User: What surface does the binder cover on this target, a DUF6455 domain-containing protein from Rubellimicrobium?
Target sequence: MTLSERLDAWRERRELRREFARVTSDEIDDYGLSYGEFRALALMPTEQLARMDEMARINGLDPARLDRDRALRIAAALTCTRCREQGRCREALDGGALAPETGFCPNVETYRMLAAE
Starting binder, a 74-residue minibinder: MLSDAEQNRLARENIADLFPGASPEEKERLFRLQKRIVLESAGAPEGAEISEEQFEEGTEIFEIFMAFLARISR

Here is the predicted structure of the unmutated complex.
């Protein structure tokens, strides 16, 4: 390992410590997940999470509502990792889709139901 | 191959390094989570010896999952 690679590893660990300080005590849980589900969530691209938030907003749900119920956020994220419409989702959001155009999303009913509460 | 005791030592060292401000109770829950992910990643039962590669692979998934939790915590 080169000096440059060692320095990068150090920065990575320091950034992880900074990030991990944000996780609260009640969020430290296995959520009943299988290994496959842990892996699916762990490998979820950041932009896919951002699209979830945008889809929620389009359908009337403040994404912060999902953050207040960690188990719900995780369930929605798992549904999104299994979605076969990722390309359609990207294109629709890039094109400025409105709520009626988001019916393909497997989470849309959840977002609308939570928004109506 | 890592014995169960060696796995536990390494996992606790990893958690102390990454979560220095965590309480003892929080560190214990993190430890249980890391060990669960490591063993399930290796397809191994509790107490089983696993290779260093298997331990490292499961630990990486644990760390990436914790990064995911941190991202959705804002």
């Amino acid at each position: 390992m080169t000096l440059s690679e060692r320095l990068d590893a150090w920065r990575e660990r320091r950034e992880l410590r900074r990030e991990f300080a944000r996780v609260t005590s009640d969020e430290i849980d296995d959520y009943g997940l299988s290994y496959g589900e842990f892996r699916a969530l762990a490998l979820m691209p950041t932009e896919q999470l951002a699209r979830m938030d945008e889809m929620a907003r389009i359908n009337g749900l403040d994404p912060a509502r999902l953050d207040r119920d960690r188990a719900l956020r995780i369930a929605a994220a798992l549904t999104c990792t299994r979605c076969r419409e990722q390309g359609r989702c990207r294109e629709a959001l890039d094109g400025g889709a409105l709520a009626p155009e988001t019916g393909f999303c497997p989470n849309v009913e959840t977002y609308r139901m939570l928004a109506a509460e | 191959m890592l014995s169960d005791a060696e796995q536990n030592r390494l996992a606790r060292e990893n958690i102390a390094d990454l979560f220095p401000g965590a309480s003892p109770e929080e560190k214990e829950r993190l430890f249980r989570l890391q060990k669960r992910i490591v063993l399930e990643s290796a397809g191994a039962p509790e107490g089983a010896e696993i290779s260093e590669e298997q331990f490292e692979e499961g630990t990486e998934i644990f760390e990436i999952f914790m990064a995911f939790l941190a991202r959705i915590s804002r």

Expert: It covers several target helices and their connecting loops. Target L16, F20, I28, Y31, Y35, F38, L41 and L49 offer hydrophobic surface, interspersed with charged residues such as R13, R17, D30 and R70. The binder meets them mainly through three helices. Every structure and every conclusion about binding here comes from computation, not measurement.

User: Take each candidate against the parent sequence, meaning the best binder so far. What does F19M+R36F do?

Expert: Predicted binding is weaker, with no reliable placement of the binder. In the parent, binder F19 rests against target F20, while binder R36 forms a salt bridge with target D30 and a hydrogen bond to the backbone of target L33. Phenylalanine can make neither polar link, a plausible cost, though the swaps are not separated.

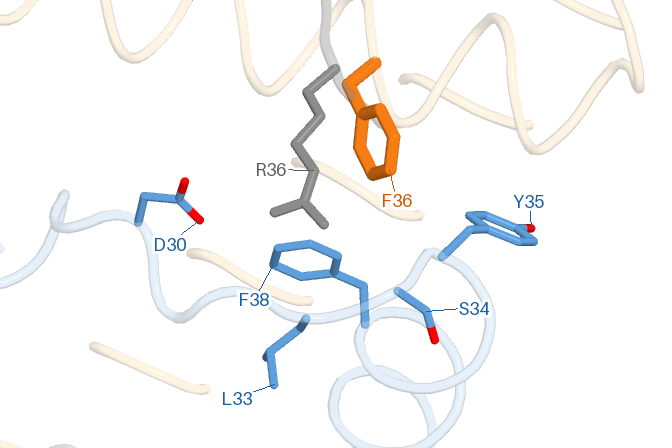
Binder swap R36F near target D30, L33 and F38, with the old side chain gray, the new one orange and target residues blue. Throughout, dashed lines are the polar contacts of just the one model drawn; only those that persist from model to model count as bonds in the text.

User: And L33Y in the binder?

Expert: It is predicted to be deleterious, and the docking becomes uncertain. This helix 2 leucine lies against target D30 and F38, where a larger ring with a hydroxyl may not fit.

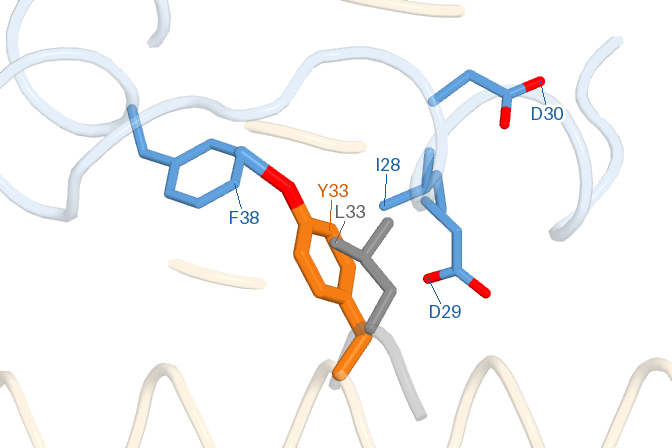
Binder swap L33Y beside target I28, D30 and F38.

User: How does L18F fare?

Expert: The modelled interaction gets weaker. In helix 1, phenylalanine keeps leucine's contacts with target R13, L16 and F20 and adds R17. However, hydrogen bonds to target R13, S25 and R70 disappear elsewhere while one to T46 forms, so the ring may shift the binder unfavorably.

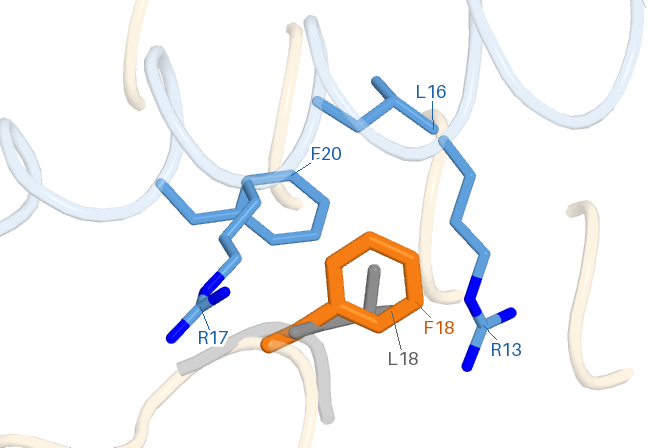
Binder swap L18F among target R13, L16, R17 and F20.

User: What about R29A+F65T?

Expert: Predicted binding is much weaker, and no dependable complex emerges. Binder R29 in helix 2 normally hydrogen-bonds to target S25 and the backbone of I28, while binder F65 in helix 3 nestles against target L33, F38 and L41. The swaps remove both a polar anchor and a large hydrophobic group, and either could matter.

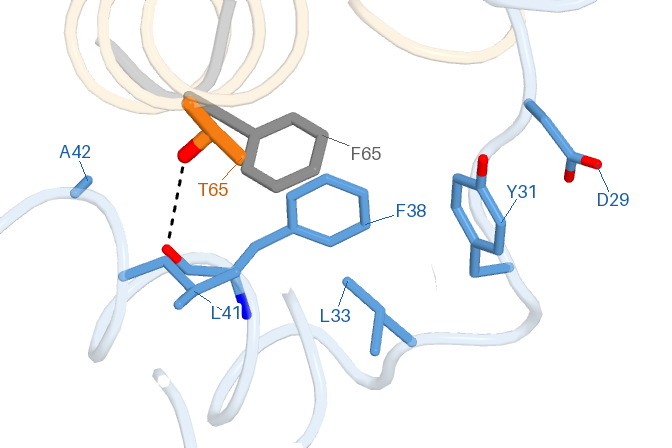
Binder swap F65T near target L33, F38 and L41.

User: What happens with L18F+I64R?

Expert: The modelled interaction gets much stronger, and this becomes the parent sequence. Binder F18 touches target R13 and F20. In helix 3, R64 keeps isoleucine's contact with target A42 and adds a salt bridge to target E12, while binder R71 pairs with target E19. Since L18F alone is unfavorable, I64R makes the difference in this background, perhaps because arginine combines a greasy stem with a charged tip.

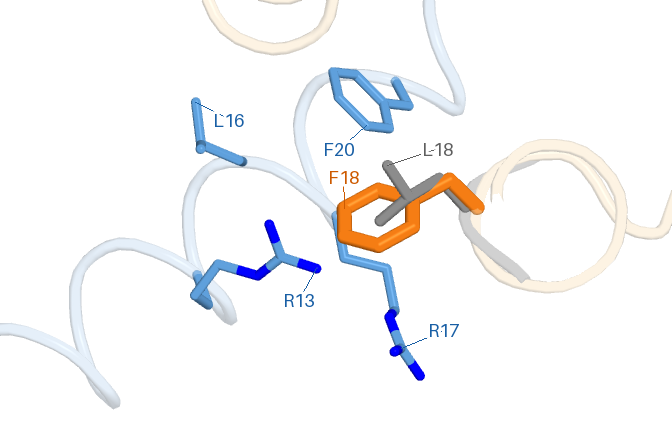
Binder swap L18F with target R13, L16, R17 and F20.

User: How does F65L+L69M compare?

Expert: It is inferior by the score. Leucine at binder position 65 keeps target F38 and L41 and picks up I28, but gives up Y31 and L33. Methionine at 69 leaves target Y31 for V23, I28, R70 and I74. Losing both contacts with Y31, along with binder R36's salt bridge, may outweigh the new packing.

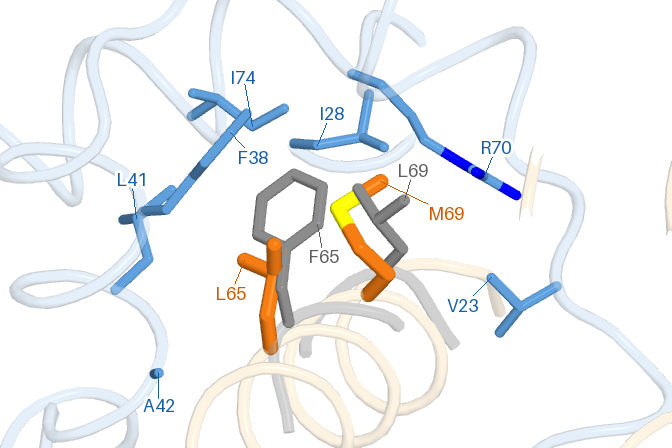
Binder swaps F65L and L69M near target V23, I28, F38, L41 and R70.

User: And R36Y+S41I?

Expert: The pair is predicted to be strongly deleterious, leaving the binder's position unresolved. Tyrosine cannot reproduce binder R36's salt bridge with target D30, and isoleucine lacks the hydroxyl through which binder S41 bonds to target Y35. Helix 2 probably depends on at least one of these links.

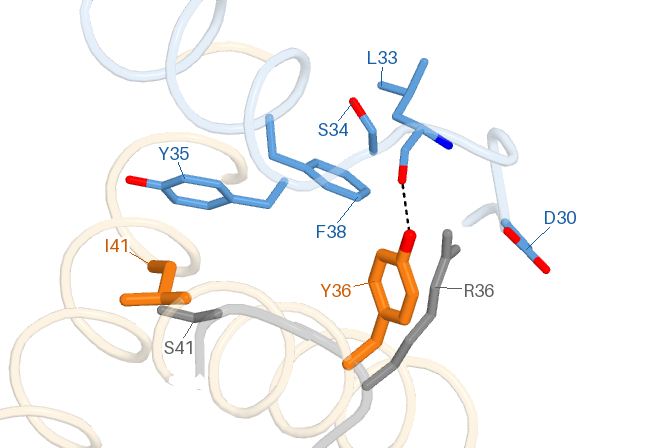
Binder swaps R36Y and S41I near target D30, Y35 and F38.

User: What does F19N+I72L give?

Expert: It is predicted to be neutral, so the parent stays. Asparagine in the binder's loop still touches target F20, suggesting that a ring is not essential there. Leucine at binder position 72 retains target L49 and R73, though not R70.

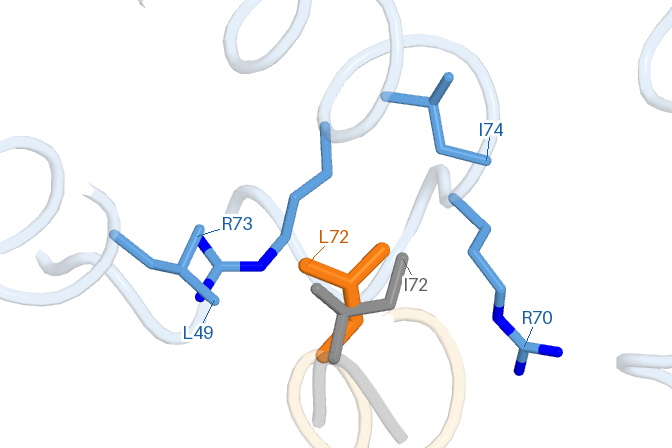
Binder swap I72L beside target L49, R70 and R73.

User: What about M66I+F68V?

Expert: Predicted binding is far weaker. Isoleucine at binder position 66 keeps target F20 and adds I28. Binder F68, though, spans target L41, L49 and A77, whereas valine only grazes L41. An underfilled hydrophobic patch is a likely cause, although the swaps come together.

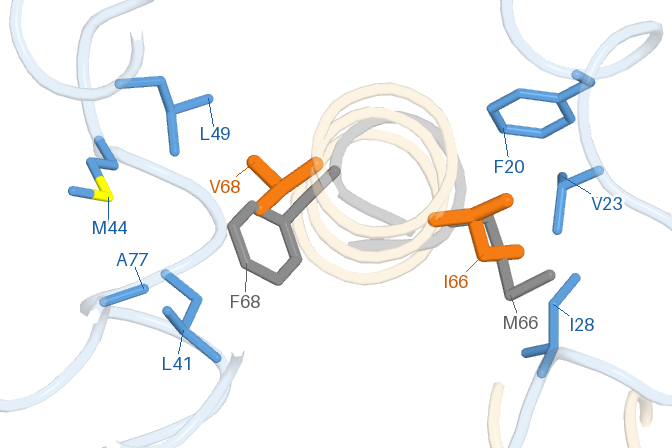
Binder swaps M66I and F68V near target F20, I28, L41, L49 and A77.

User: Does D17G change anything?

Expert: The modelled interaction is about the same, and the parent is retained. Glycine gives up binder D17's salt bridge with target R17. That pairing seems dispensable, perhaps because water competes for both charges.

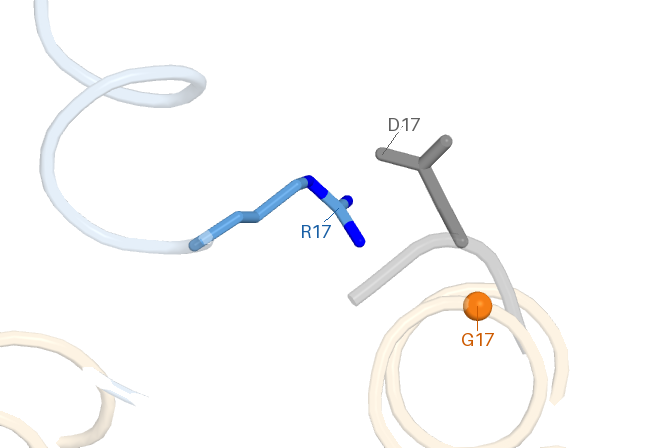
Binder swap D17G next to target R17.

User: How about I61F?

Expert: It is far inferior by the score. This helix 3 isoleucine touches target Y35, F38 and R39, and phenylalanine trades F38 for L43. The ring may be too bulky to sit in the same place, but the contacts do not fully explain so large a drop.

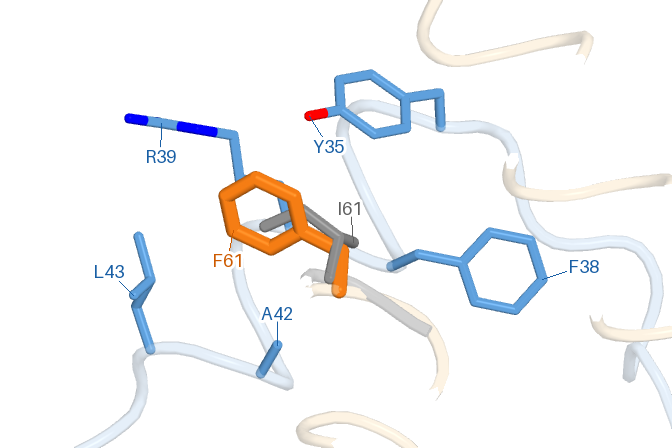
Binder swap I61F among target Y35, F38, R39 and L43.

User: And D17S+E40W?

Expert: The modelled interaction gets weaker. Serine at binder position 17 has no lasting target contact, and tryptophan at 40 lies against target Y35, as glutamate does. Nearby, binder R36 loses target L33 and F38, and binder I37 loses Y35. Since glycine is tolerated at 17, crowding by tryptophan is the likelier explanation.

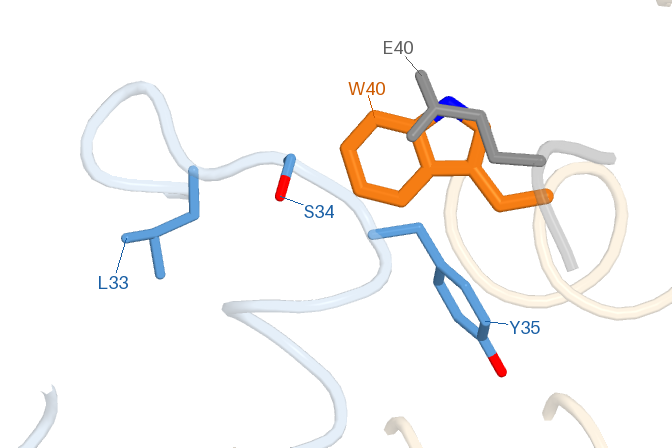
Binder swap E40W by target L33, S34 and Y35.

User: What comes of E60D+A67L?

Expert: Predicted binding is stronger, and both swaps enter the parent sequence. Neither acid at binder position 60 holds a steady target contact. At 67 in helix 3, alanine hardly reaches target L16, E19 and F20, while leucine settles against them. Filling that space plausibly helps, though it is not tested alone. The gain comes even as binder E63, R64 and R71 lose their salt bridges and D17 regains one with target R13.

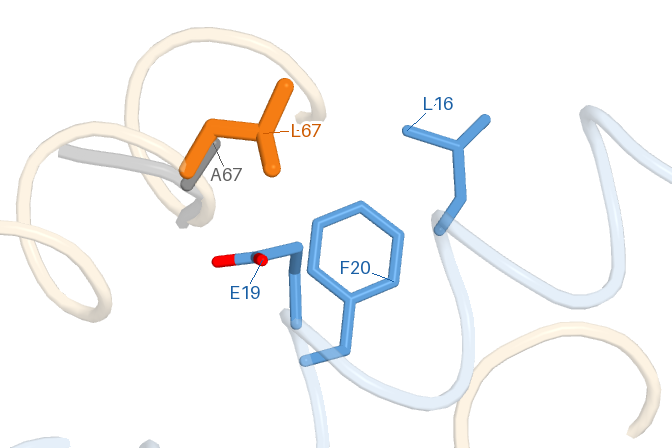
Binder swap A67L facing target L16, E19 and F20.

User: How does E57D+L69H do?

Expert: It is predicted to be highly deleterious. Binder position 57 stays clear of the target. Histidine at 69 keeps leucine's contact with target Y31, hydrogen-bonds to it and reaches I28 and R70. Burying a polar ring may cost more than that bond returns, and binder E26 also ends up near the like-charged target D26.

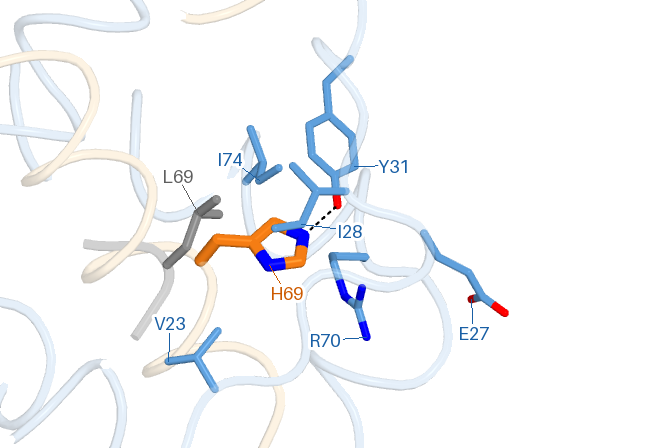
Binder swap L69H near target I28, Y31 and R70.

User: What about F19Y+R29E?

Expert: The modelled interaction gets much weaker. Tyrosine at binder position 19 still meets target F20, but glutamate at 29 only brushes target S25 and I28. It cannot donate arginine's hydrogen bonds and brings negative charge toward an acidic stretch of the target, making it the more probable cause.

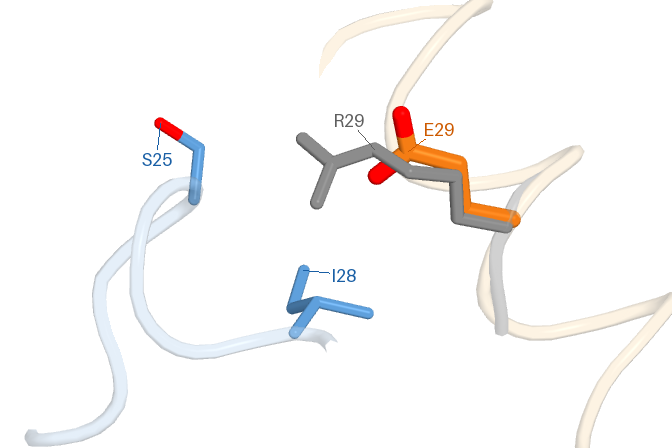
Binder swap R29E beside target S25 and I28.

User: And F19M+I37V?

Expert: This candidate is inferior by the score. Methionine at binder position 19 preserves the contact with target F20. The shorter valine at 37 keeps target F38 but no longer reaches Y35, and binder E40 loses its bond to that tyrosine's backbone. A looser hold on Y35 may be responsible, though F19M could contribute.

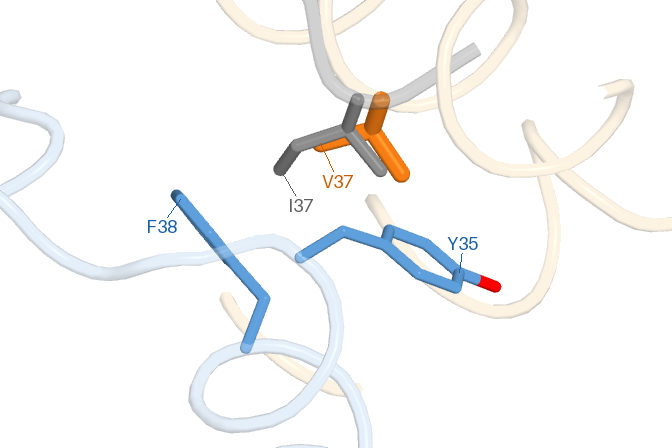
Binder swap I37V against target Y35 and F38.

User: What does I72T do?

Expert: It is predicted to be beneficial and joins the parent sequence. Near the end of helix 3, threonine keeps isoleucine's packing with target L49 and R73 and its backbone hydrogen bond to R70. Packing against R70 gives way to an additional hydrogen bond. A small branched side chain with a hydroxyl seems to suit this partly greasy, partly charged spot.

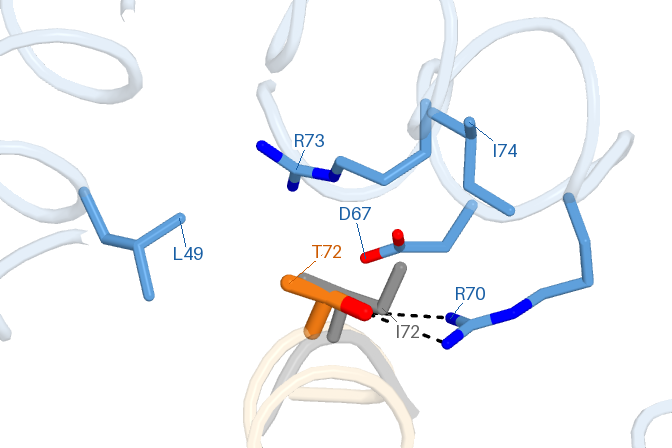
Binder swap I72T near target L49, R70 and R73.

User: How does S41L+R71A turn out?

Expert: Predicted binding is weaker. Leucine at binder position 41 touches target Y35 without serine's hydrogen bond. Alanine at 71 gives up arginine's bond to target T46 and only skims L49. Either missing bond could account for the decline.

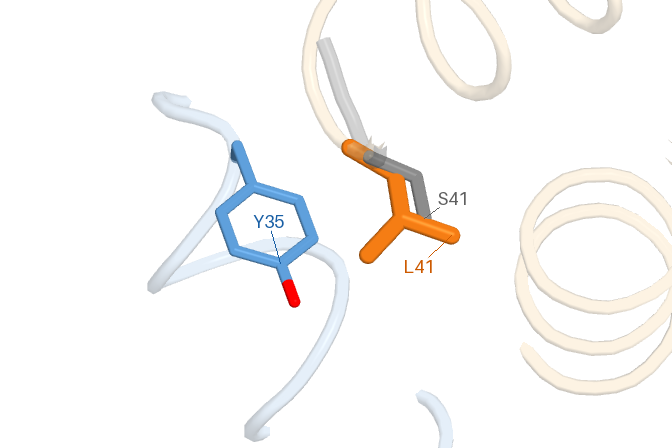
Binder swap S41L next to target Y35.

User: And E40Q+S73L?

Expert: The modelled interaction gets far weaker. Glutamine at binder position 40 stays against target Y35 but loses the bond to its backbone. At 73, serine makes only glancing contact with target R22, E27 and R70, whereas leucine presses on E27 and R70. A greasy group between charges may be costly, but the two effects cannot be separated.

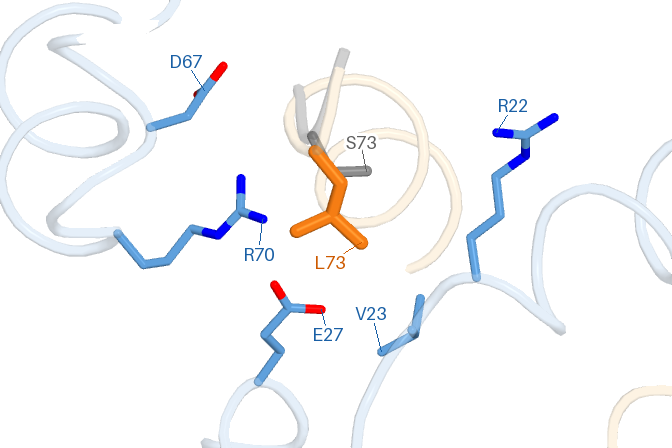
Binder swap S73L among target R22, E27 and R70.

User: Which design is best overall?

Expert: The one carrying L18F+E60D+I64R+A67L+I72T. Its predicted binding is much stronger than the starting binder's, and its interface is modelled with confidence.
Final sequence: MLSDAEQNRLARENIADFFPGASPEEKERLFRLQKRIVLESAGAPEGAEISEEQFEEGTDIFERFMLFLARTSR

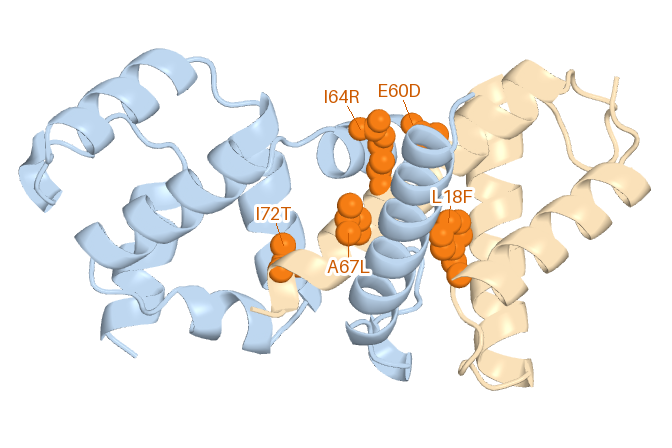
The whole final complex, with the target pale blue, the binder pale orange and side chains that differ from the start as orange spheres.

User: What does this target want from a binder?

Expert: The predictions favor a closely fitted hydrophobic face on helix 3: binder I61 against target F38, aromatic F65 and F68 around target L41, L67 against target L16 and F20, and L69 against target Y31. They also favor arginine at binder position 64 beside target A42, at least together with F18, and threonine at 72, where it can bond to target R70.

On helix 2, they favor keeping binder R29 for target S25 and I28, R36 for target D30, and E40 and S41 for hydrogen bonds to target Y35, with aliphatic L33 and I37 against target F38. Much of this evidence comes from paired swaps, so individual roles remain inferences. Binder positions 17 and 19 appear more forgiving.

The predictions argue against rings at binder positions 33 and 61, and probably against shrinking 37, 65 or 68, replacing either helix 2 arginine, or adding bulk at 40, 41 or 73. Extra contacts alone do not ensure stronger predicted binding; each side chain needs the size and polarity to match the surface it meets.